**Stepwise substitutions in a nanobody against a DUF7660 domain-containing protein**

The target is a DUF7660 domain-containing protein from Actinomycetes, and the binder is a nanobody.

Target sequence: MDLDSQALNMSSRADLVEFLGGLADSFATHPERWQNANLPDFLNAWAAWLEDMDGYFQNRGESVPTSASWQLIAQMLLAARVYE
Starting binder sequence: QVQLQESGGGLVQSGGSLRLSCAASRNFDSIQEYGWYRQAPGNQRELVASIFMFGQTDYVDSVKGRFTISRDIAENTVYLQMNSLNPEDTAVYYCKGVLLKRSGIVDYWGKGTQVTVSS

Predicted starting complex, target first:
């Protein structure tokens, strides 16, 4: 199951642990796909996406999360790779 | 700048199938939503199907169960599998990519591919 599908179907802490392993492998094998490829850039993009994420959920007709979940953590990590 | 290129259109008989492809030149992973739109002569361009950054999909009622949107991340390509086609599906089909940036929303459009369904 790819990382996007893992995030979509995520329900447990164990799922997130597996996802993080896959995310690390993704950087090791395809670093060119990461726009935010150093720690400061990644952290800044993560914060920026969290600030802006209401638009993402509202555009899809979904409730904006009011608290962290395992799924939201996976989603924010995927976004942080590429958010500008 | 992202460029989107559609392919796979053509002439097909009613009941047939086609698979459209939309290849992105760059920034495939950064695009937060891909969509297929269609425009028949004399009509406004209408949404057909969407796939979002994390894989969620959405469809207009008239194509549910017949069309499937998907993507291949390794190939930087979005697909529309169209089954059980009928003449009402005849249109130019356009791929759209939506990039959400802090500076605003940027839309990218392909040039379109003609789908013609004969009776």
């Amino acid at each position: 199951m790819d990382l996007d599908s893992q995030a979509l179907n995520m329900s447990s802490r164990a799922d997130l642990v597996e996802f993080l392993g896959g995310l690390a492998d993704s950087f090791a094998t395809h670093p060119e796909r990461w726009q935010n490829a150093n720690l400061p850039d990644f952290l800044n993009a993560w914060a920026a996406w969290l600030e802006d994420m209401d638009g993402y959920f509202q555009n899809r007709g979904e409730s904006v999360p009011t608290s962290a979940s395992w799924q939201l953590i996976a989603q924010m990590l995927l976004a942080a790779r590429v958010y500008e | 700048q992202v460029q989107l290129q559609e392919s796979g259109g053509g002439l097909v008989q009613s009941g047939g199938s086609l698979r459209l492809s939309c290849a992105a030149s760059r920034n495939f992973d950064s695009i937060q939503e891909y969509g297929w739109y269609r425009q028949a002569p004399g009509n406004q361009r209408e949404l057909v199907a969407s796939i979002f950054m994390f894989g969620q999909t959405d469809y207009v009622d008239s194509v549910k169960g017949r069309f499937t949107i998907s993507r291949d991340i390794a190939e930087n390509t979005v697909y529309l599998q169209m089954n059980s086609l009928n003449p009402e599906d005849t249109a130019v089909y356009y791929c759209k990519g939506v990039l959400l940036k802090r500076s605003g929303i940027v839309d990218y459009w392909g040039k379109g591919t003609q789908v013609t369904v004969s009776s």

The structures and outcomes described here are computed, not measured: they come from a model's own scoring of the interface.

The first step makes the substitution R102K in CDR3 of the binder, with the starting design as the template. The change is predicted to weaken binding, so the template stays as it is. Lysine keeps the positive charge of Arg102 but has a differently shaped end group. The model finds no reliable placement on the target for either version, so there are no contacts to explain the result.

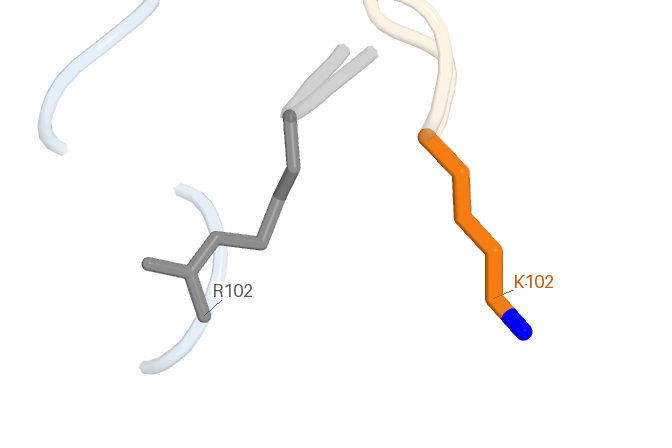
R102K, with the old binder laid onto the new pose, the old side chain in gray and the new one in orange; no target residue (blue in these close-ups) is near enough to be drawn. Each close-up shows one of several predicted models, with close polar atoms joined by dashes; the text follows the consensus of the predictions, so the two can differ.

The next step is D29A, in CDR1 of the binder. It is predicted to be tolerated, with binding about the same, and the template is kept. Alanine removes both the negative charge and most of the side chain of Asp29. Neither version is placed with confidence, so it remains unclear what Asp29 contributes, if anything.

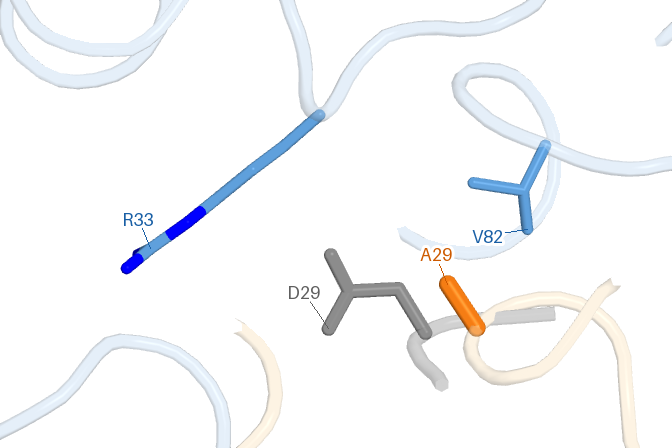
D29A in CDR1, drawn with target residues Arg33 and Val82.

The third step is N27G, also in CDR1. The modelled interface deteriorates, and the substitution is dropped. Asn27 has a polar side chain, whereas glycine has none. Again the model gives no dependable pose before or after, so the cause cannot be read from contacts.

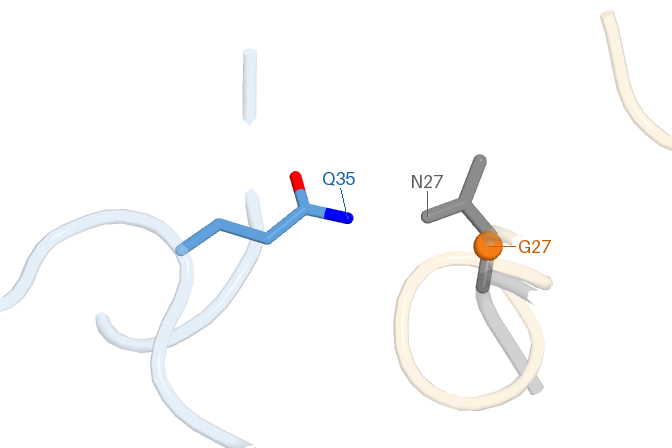
N27G in CDR1, drawn with target residue Gln35.

Two CDR1 substitutions come together in the following step, F28D and D29N. The pair is predicted to be damaging, and the template does not change. F28D replaces a large aromatic side chain with a small acidic one, while D29N removes a negative charge but keeps a similar size. With no trustworthy pose on either side, the effect can be neither explained nor assigned to one of the two.

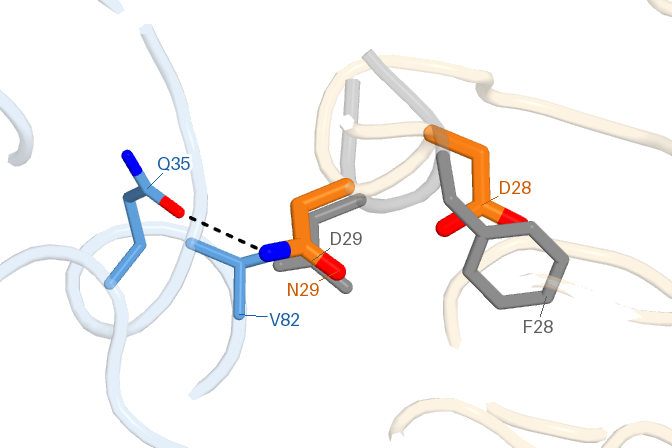
F28D and D29N, with the old binder laid onto the new pose, drawn with target residues Gln35 and Val82.

The fifth step pairs D29E in CDR1 with L100M in CDR3. Together they are predicted to strengthen binding, and the double variant becomes the new template. The binder now has a confident placement. Glu29 forms a salt bridge with the target's Arg81 and packs against its Arg33, while Met100 packs against Tyr83. A plausible reason is that an acidic side chain suits the basic target residues near position 29, and a nonpolar one suits the tyrosine near position 100. Since the substitutions arrive together, their shares cannot be separated.

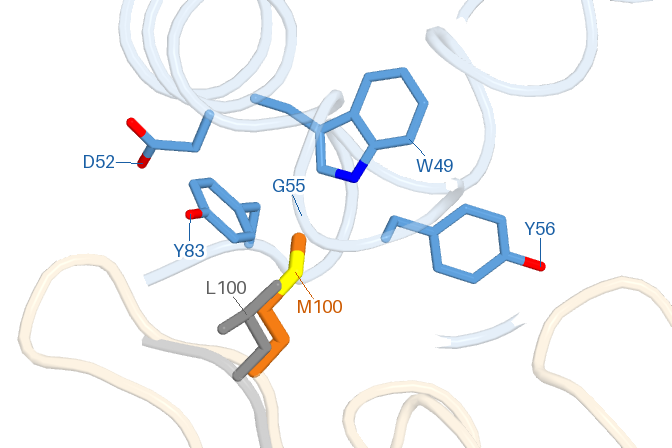
L100M in CDR3, drawn with target residues Trp49, Asp52, Gly55, Tyr56 and Tyr83.

Next comes Q56E, in CDR2. It is predicted to be tolerated, leaving binding about the same, so the template keeps Gln56. In the template, Gln56 makes a hydrogen bond to the target's Arg60. Glu56 makes a salt bridge with that arginine instead, but it also brings a negative charge close to the target's Glu62. The attraction and the repulsion may roughly cancel.

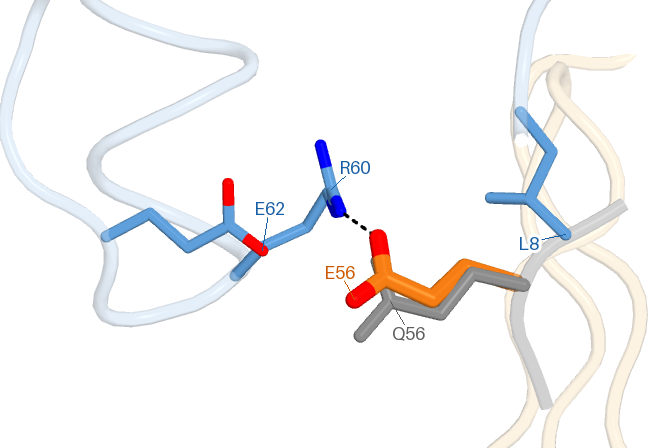
Q56E in CDR2, drawn with target residues Leu8, Arg60 and Glu62.

The step after that is F54K, also in CDR2. It is predicted to weaken binding greatly, and Phe54 stays in the template. Phe54 packs against Tyr56, Gln75 and Leu78 of the target. With Lys54 the model no longer finds a confident placement at all. The likely reason is that a charged side chain is a poor substitute for an aromatic one against a largely nonpolar surface.

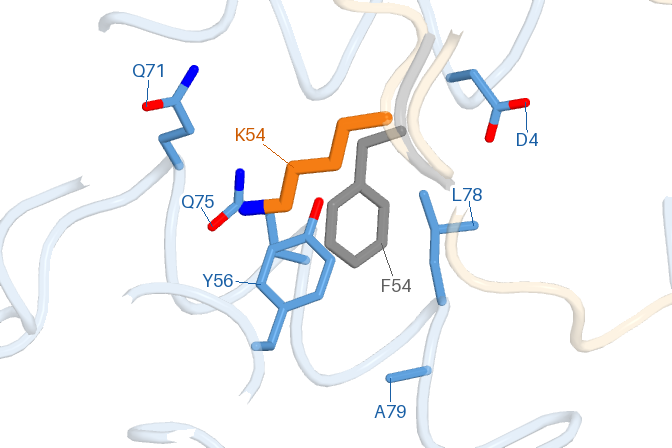
F54K in CDR2, with the variant laid onto the earlier design's pose, drawn with target residues Asp4, Tyr56, Gln71, Gln75, Leu78 and Ala79.

S30A returns to CDR1. The modelled interface improves, and Ala30 enters the template. Ser30 had only marginal contact with the target's Gln35 and Val82, while Ala30 packs against Val82. This fits the idea that a small nonpolar side chain is better matched to valine than a polar hydroxyl is.

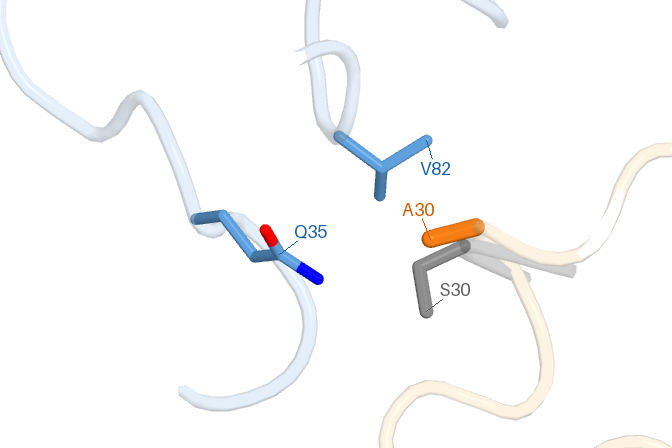
S30A in CDR1, drawn with target residues Gln35 and Val82.

The next step joins A30T in CDR1 with Q56H in CDR2. The pair is predicted to be damaging, and the template is retained. Thr30 packs against Gln35 rather than Val82. His56 has only slight contact with Leu8 and Arg60, and the hydrogen bond from Gln56 to Arg60 is gone. Elsewhere, the binder's Gln32 loses its packing on Tyr56, Ile73 on Arg33, and Met100 on Trp49. The overall loss of contact probably explains the result, but the two substitutions cannot be judged separately.

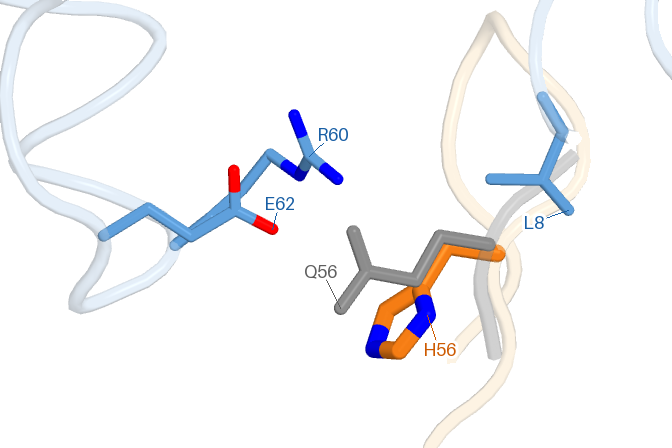
Q56H in CDR2, drawn with target residues Leu8, Arg60 and Glu62.

D58S, in CDR2, is the subject of the tenth step. It is predicted to be tolerated, with little change in binding, and the template keeps Asp58. Neither Asp58 nor Ser58 has a steady contact with the target, which probably explains why losing the charge matters little. Met53 does lose its packing on Ala79, and Met100 on Trp49, yet the prediction hardly moves.

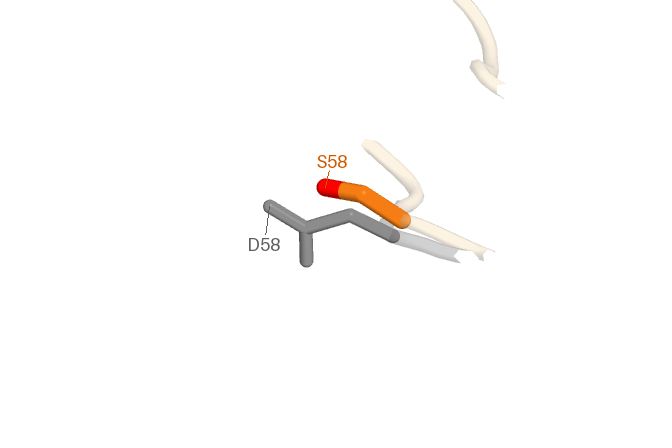
D58S in CDR2, with no target residue near enough to be drawn.

Position 102 in CDR3 is revisited with R102L. The substitution is predicted to weaken binding, so Arg102 remains. In the template, Arg102 forms salt bridges with the target's Glu51 and Asp52, packs against Ala48 and Tyr83, and shares a backbone-to-backbone hydrogen bond with Glu84. Leu102 keeps only packing on Glu51 and a hydrogen bond from its own backbone to Asp52. Some contacts appear elsewhere, including a salt bridge between the binder's Arg26 and Glu84, but they do not make up for the change. Leucine has no charge to offer two acidic partners, which is the likeliest reason.

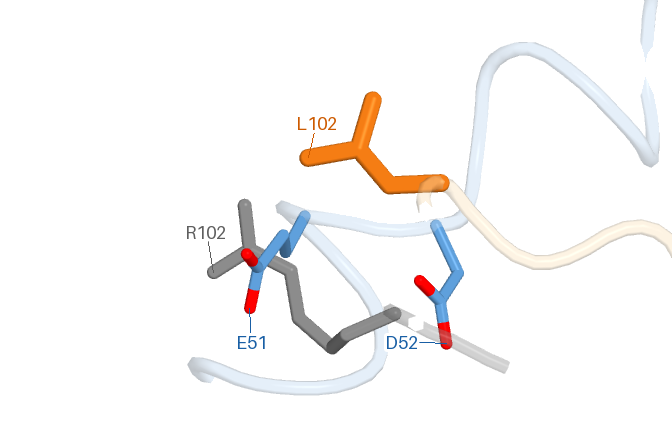
R102L in CDR3, with the old binder laid onto the new pose, drawn with target residues Glu51 and Asp52.

The following step combines Q32R in CDR1 with G55V in CDR2. Together they cause the modelled interface to deteriorate, and neither is carried forward. Gln32 packs against Tyr56, but Arg32 scarcely reaches it. Val55 gains packing on Asp4, Ser5 and Leu8, where Gly55 had only slight contact with Leu8. The binder's Arg71 also gains a salt bridge with Asp2. Against this, Met53 loses Ala79, and Phe54 loses Tyr56 and Gln75. The lost packing may outweigh the new contacts, though the pair leaves open which substitution is responsible.

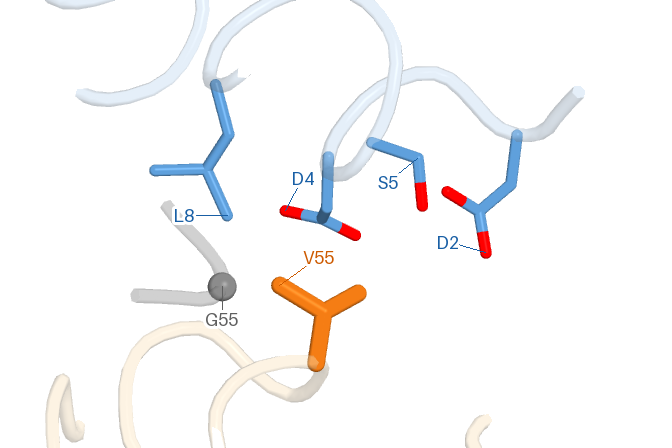
G55V in CDR2, drawn with target residues Asp2, Asp4, Ser5 and Leu8.

Q56P tests CDR2 position 56 again. It is predicted to be advantageous, and Pro56 joins the template. The hydrogen bond from Gln56 to Arg60 is replaced by packing on both Leu8 and Arg60. Nearby, the backbone of Met53 gains a hydrogen bond to Tyr56, while Ile73 loses its packing on Arg33. Proline's nonpolar side chain probably suits Leu8 better than a polar one does.

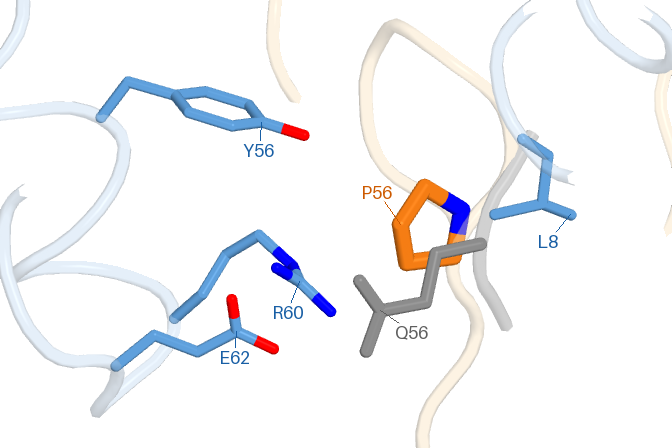
Q56P in CDR2, drawn with target residues Leu8, Tyr56, Arg60 and Glu62.

The next step is V98F, in CDR3. It is predicted to strengthen binding greatly, and Phe98 becomes part of the template. Val98 has no steady contact with the target, whereas Phe98 packs against Asn59. Gln32 also gains packing on Trp49, and Met100 on Asp52. The larger aromatic side chain probably reaches a surface that valine does not.

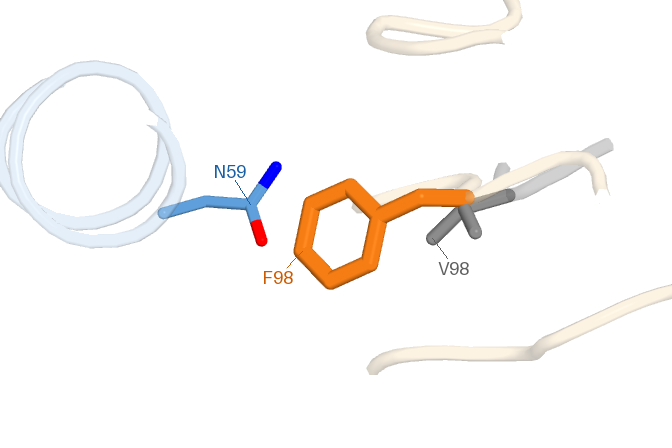
V98F in CDR3, drawn with target residue Asn59.

F98I then changes the same position. It is predicted to be severely damaging, and the template keeps Phe98. Ile98 loses the packing on Asn59 and, like valine, finds no steady partner. Gln32 also loses its packing on Tyr56, and Met100 on Gly55. Isoleucine is nonpolar but smaller than phenylalanine and not aromatic, so being nonpolar does not seem to be enough here.

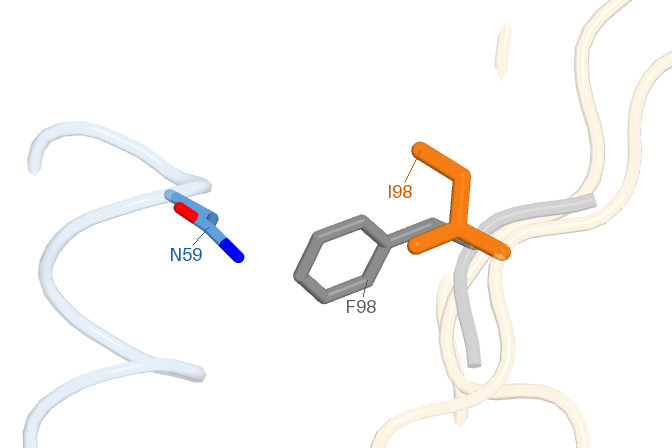
F98I in CDR3, drawn with target residue Asn59.

Another step pairs two CDR2 substitutions, F52Y and F54P. The combination is predicted to weaken binding, and the template stands. Phe52 packs against Tyr56 and Arg60, while Tyr52 keeps only Arg60. Phe54 packs against Trp49, Tyr56, Gln75, Leu78 and Ala79. Pro54 gives up all five for packing on Asp4 and a hydrogen bond from its backbone to Arg60. Glu29 also loses its salt bridge with Arg33 and comes close to the like-charged Asp4. The loss of aromatic packing is a likely cause, but the pair does not show how much each substitution contributes.

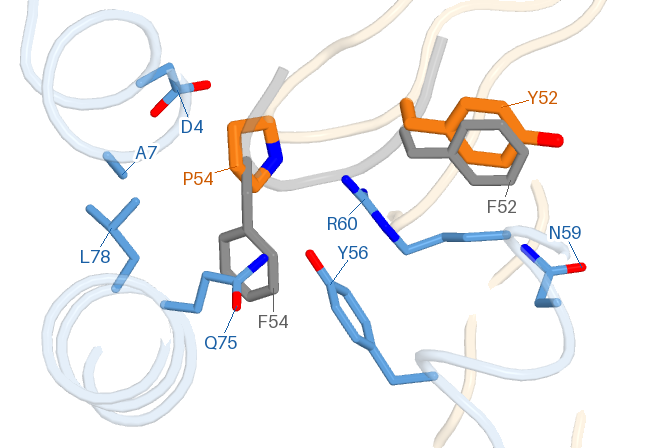
F52Y and F54P in CDR2, drawn with target residues Asp4, Ala7, Tyr56, Asn59, Arg60, Gln75 and Leu78.

The best design overall is therefore the template that gained Phe98. It carries D29E, S30A, Q56P, V98F and L100M, and its predicted binding is far stronger than that of the starting design.

Final binder sequence: QVQLQESGGGLVQSGGSLRLSCAASRNFEAIQEYGWYRQAPGNQRELVASIFMFGPTDYVDSVKGRFTISRDIAENTVYLQMNSLNPEDTAVYYCKGFLMKRSGIVDYWGKGTQVTVSS

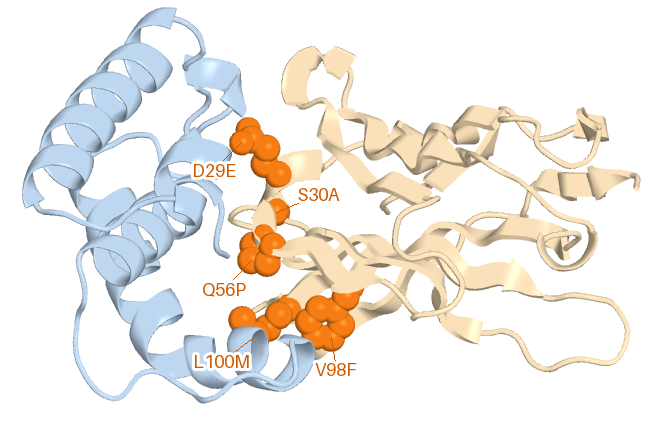
The whole final complex, with the target in pale blue, the binder in pale orange, and the side chains that differ from the start as orange spheres.

What this target wants from a binder, as far as the predictions favor anything, is aromatic and nonpolar packing framed by well-placed charges. Position 98 calls for phenylalanine, since both valine and isoleucine fare far worse there. Position 54 also favors phenylalanine, which covers Trp49, Tyr56 and Leu78; lysine is strongly disfavored, and proline fails alongside F52Y. Position 102 favors arginine facing Glu51 and Asp52, as both lysine and leucine are predicted to be worse. Position 30 suits alanine against Val82 better than serine, and position 56 suits proline against Leu8 and Arg60 better than glutamine. Glutamate at 29, near Arg33 and Arg81, and methionine at 100, near Trp49 and Tyr83, look favorable, but they were introduced only together. Position 58 appears free to vary, at least to serine. The main things to avoid are a charge in place of Phe54, a smaller side chain at 98, and the loss of the positive charge at 102.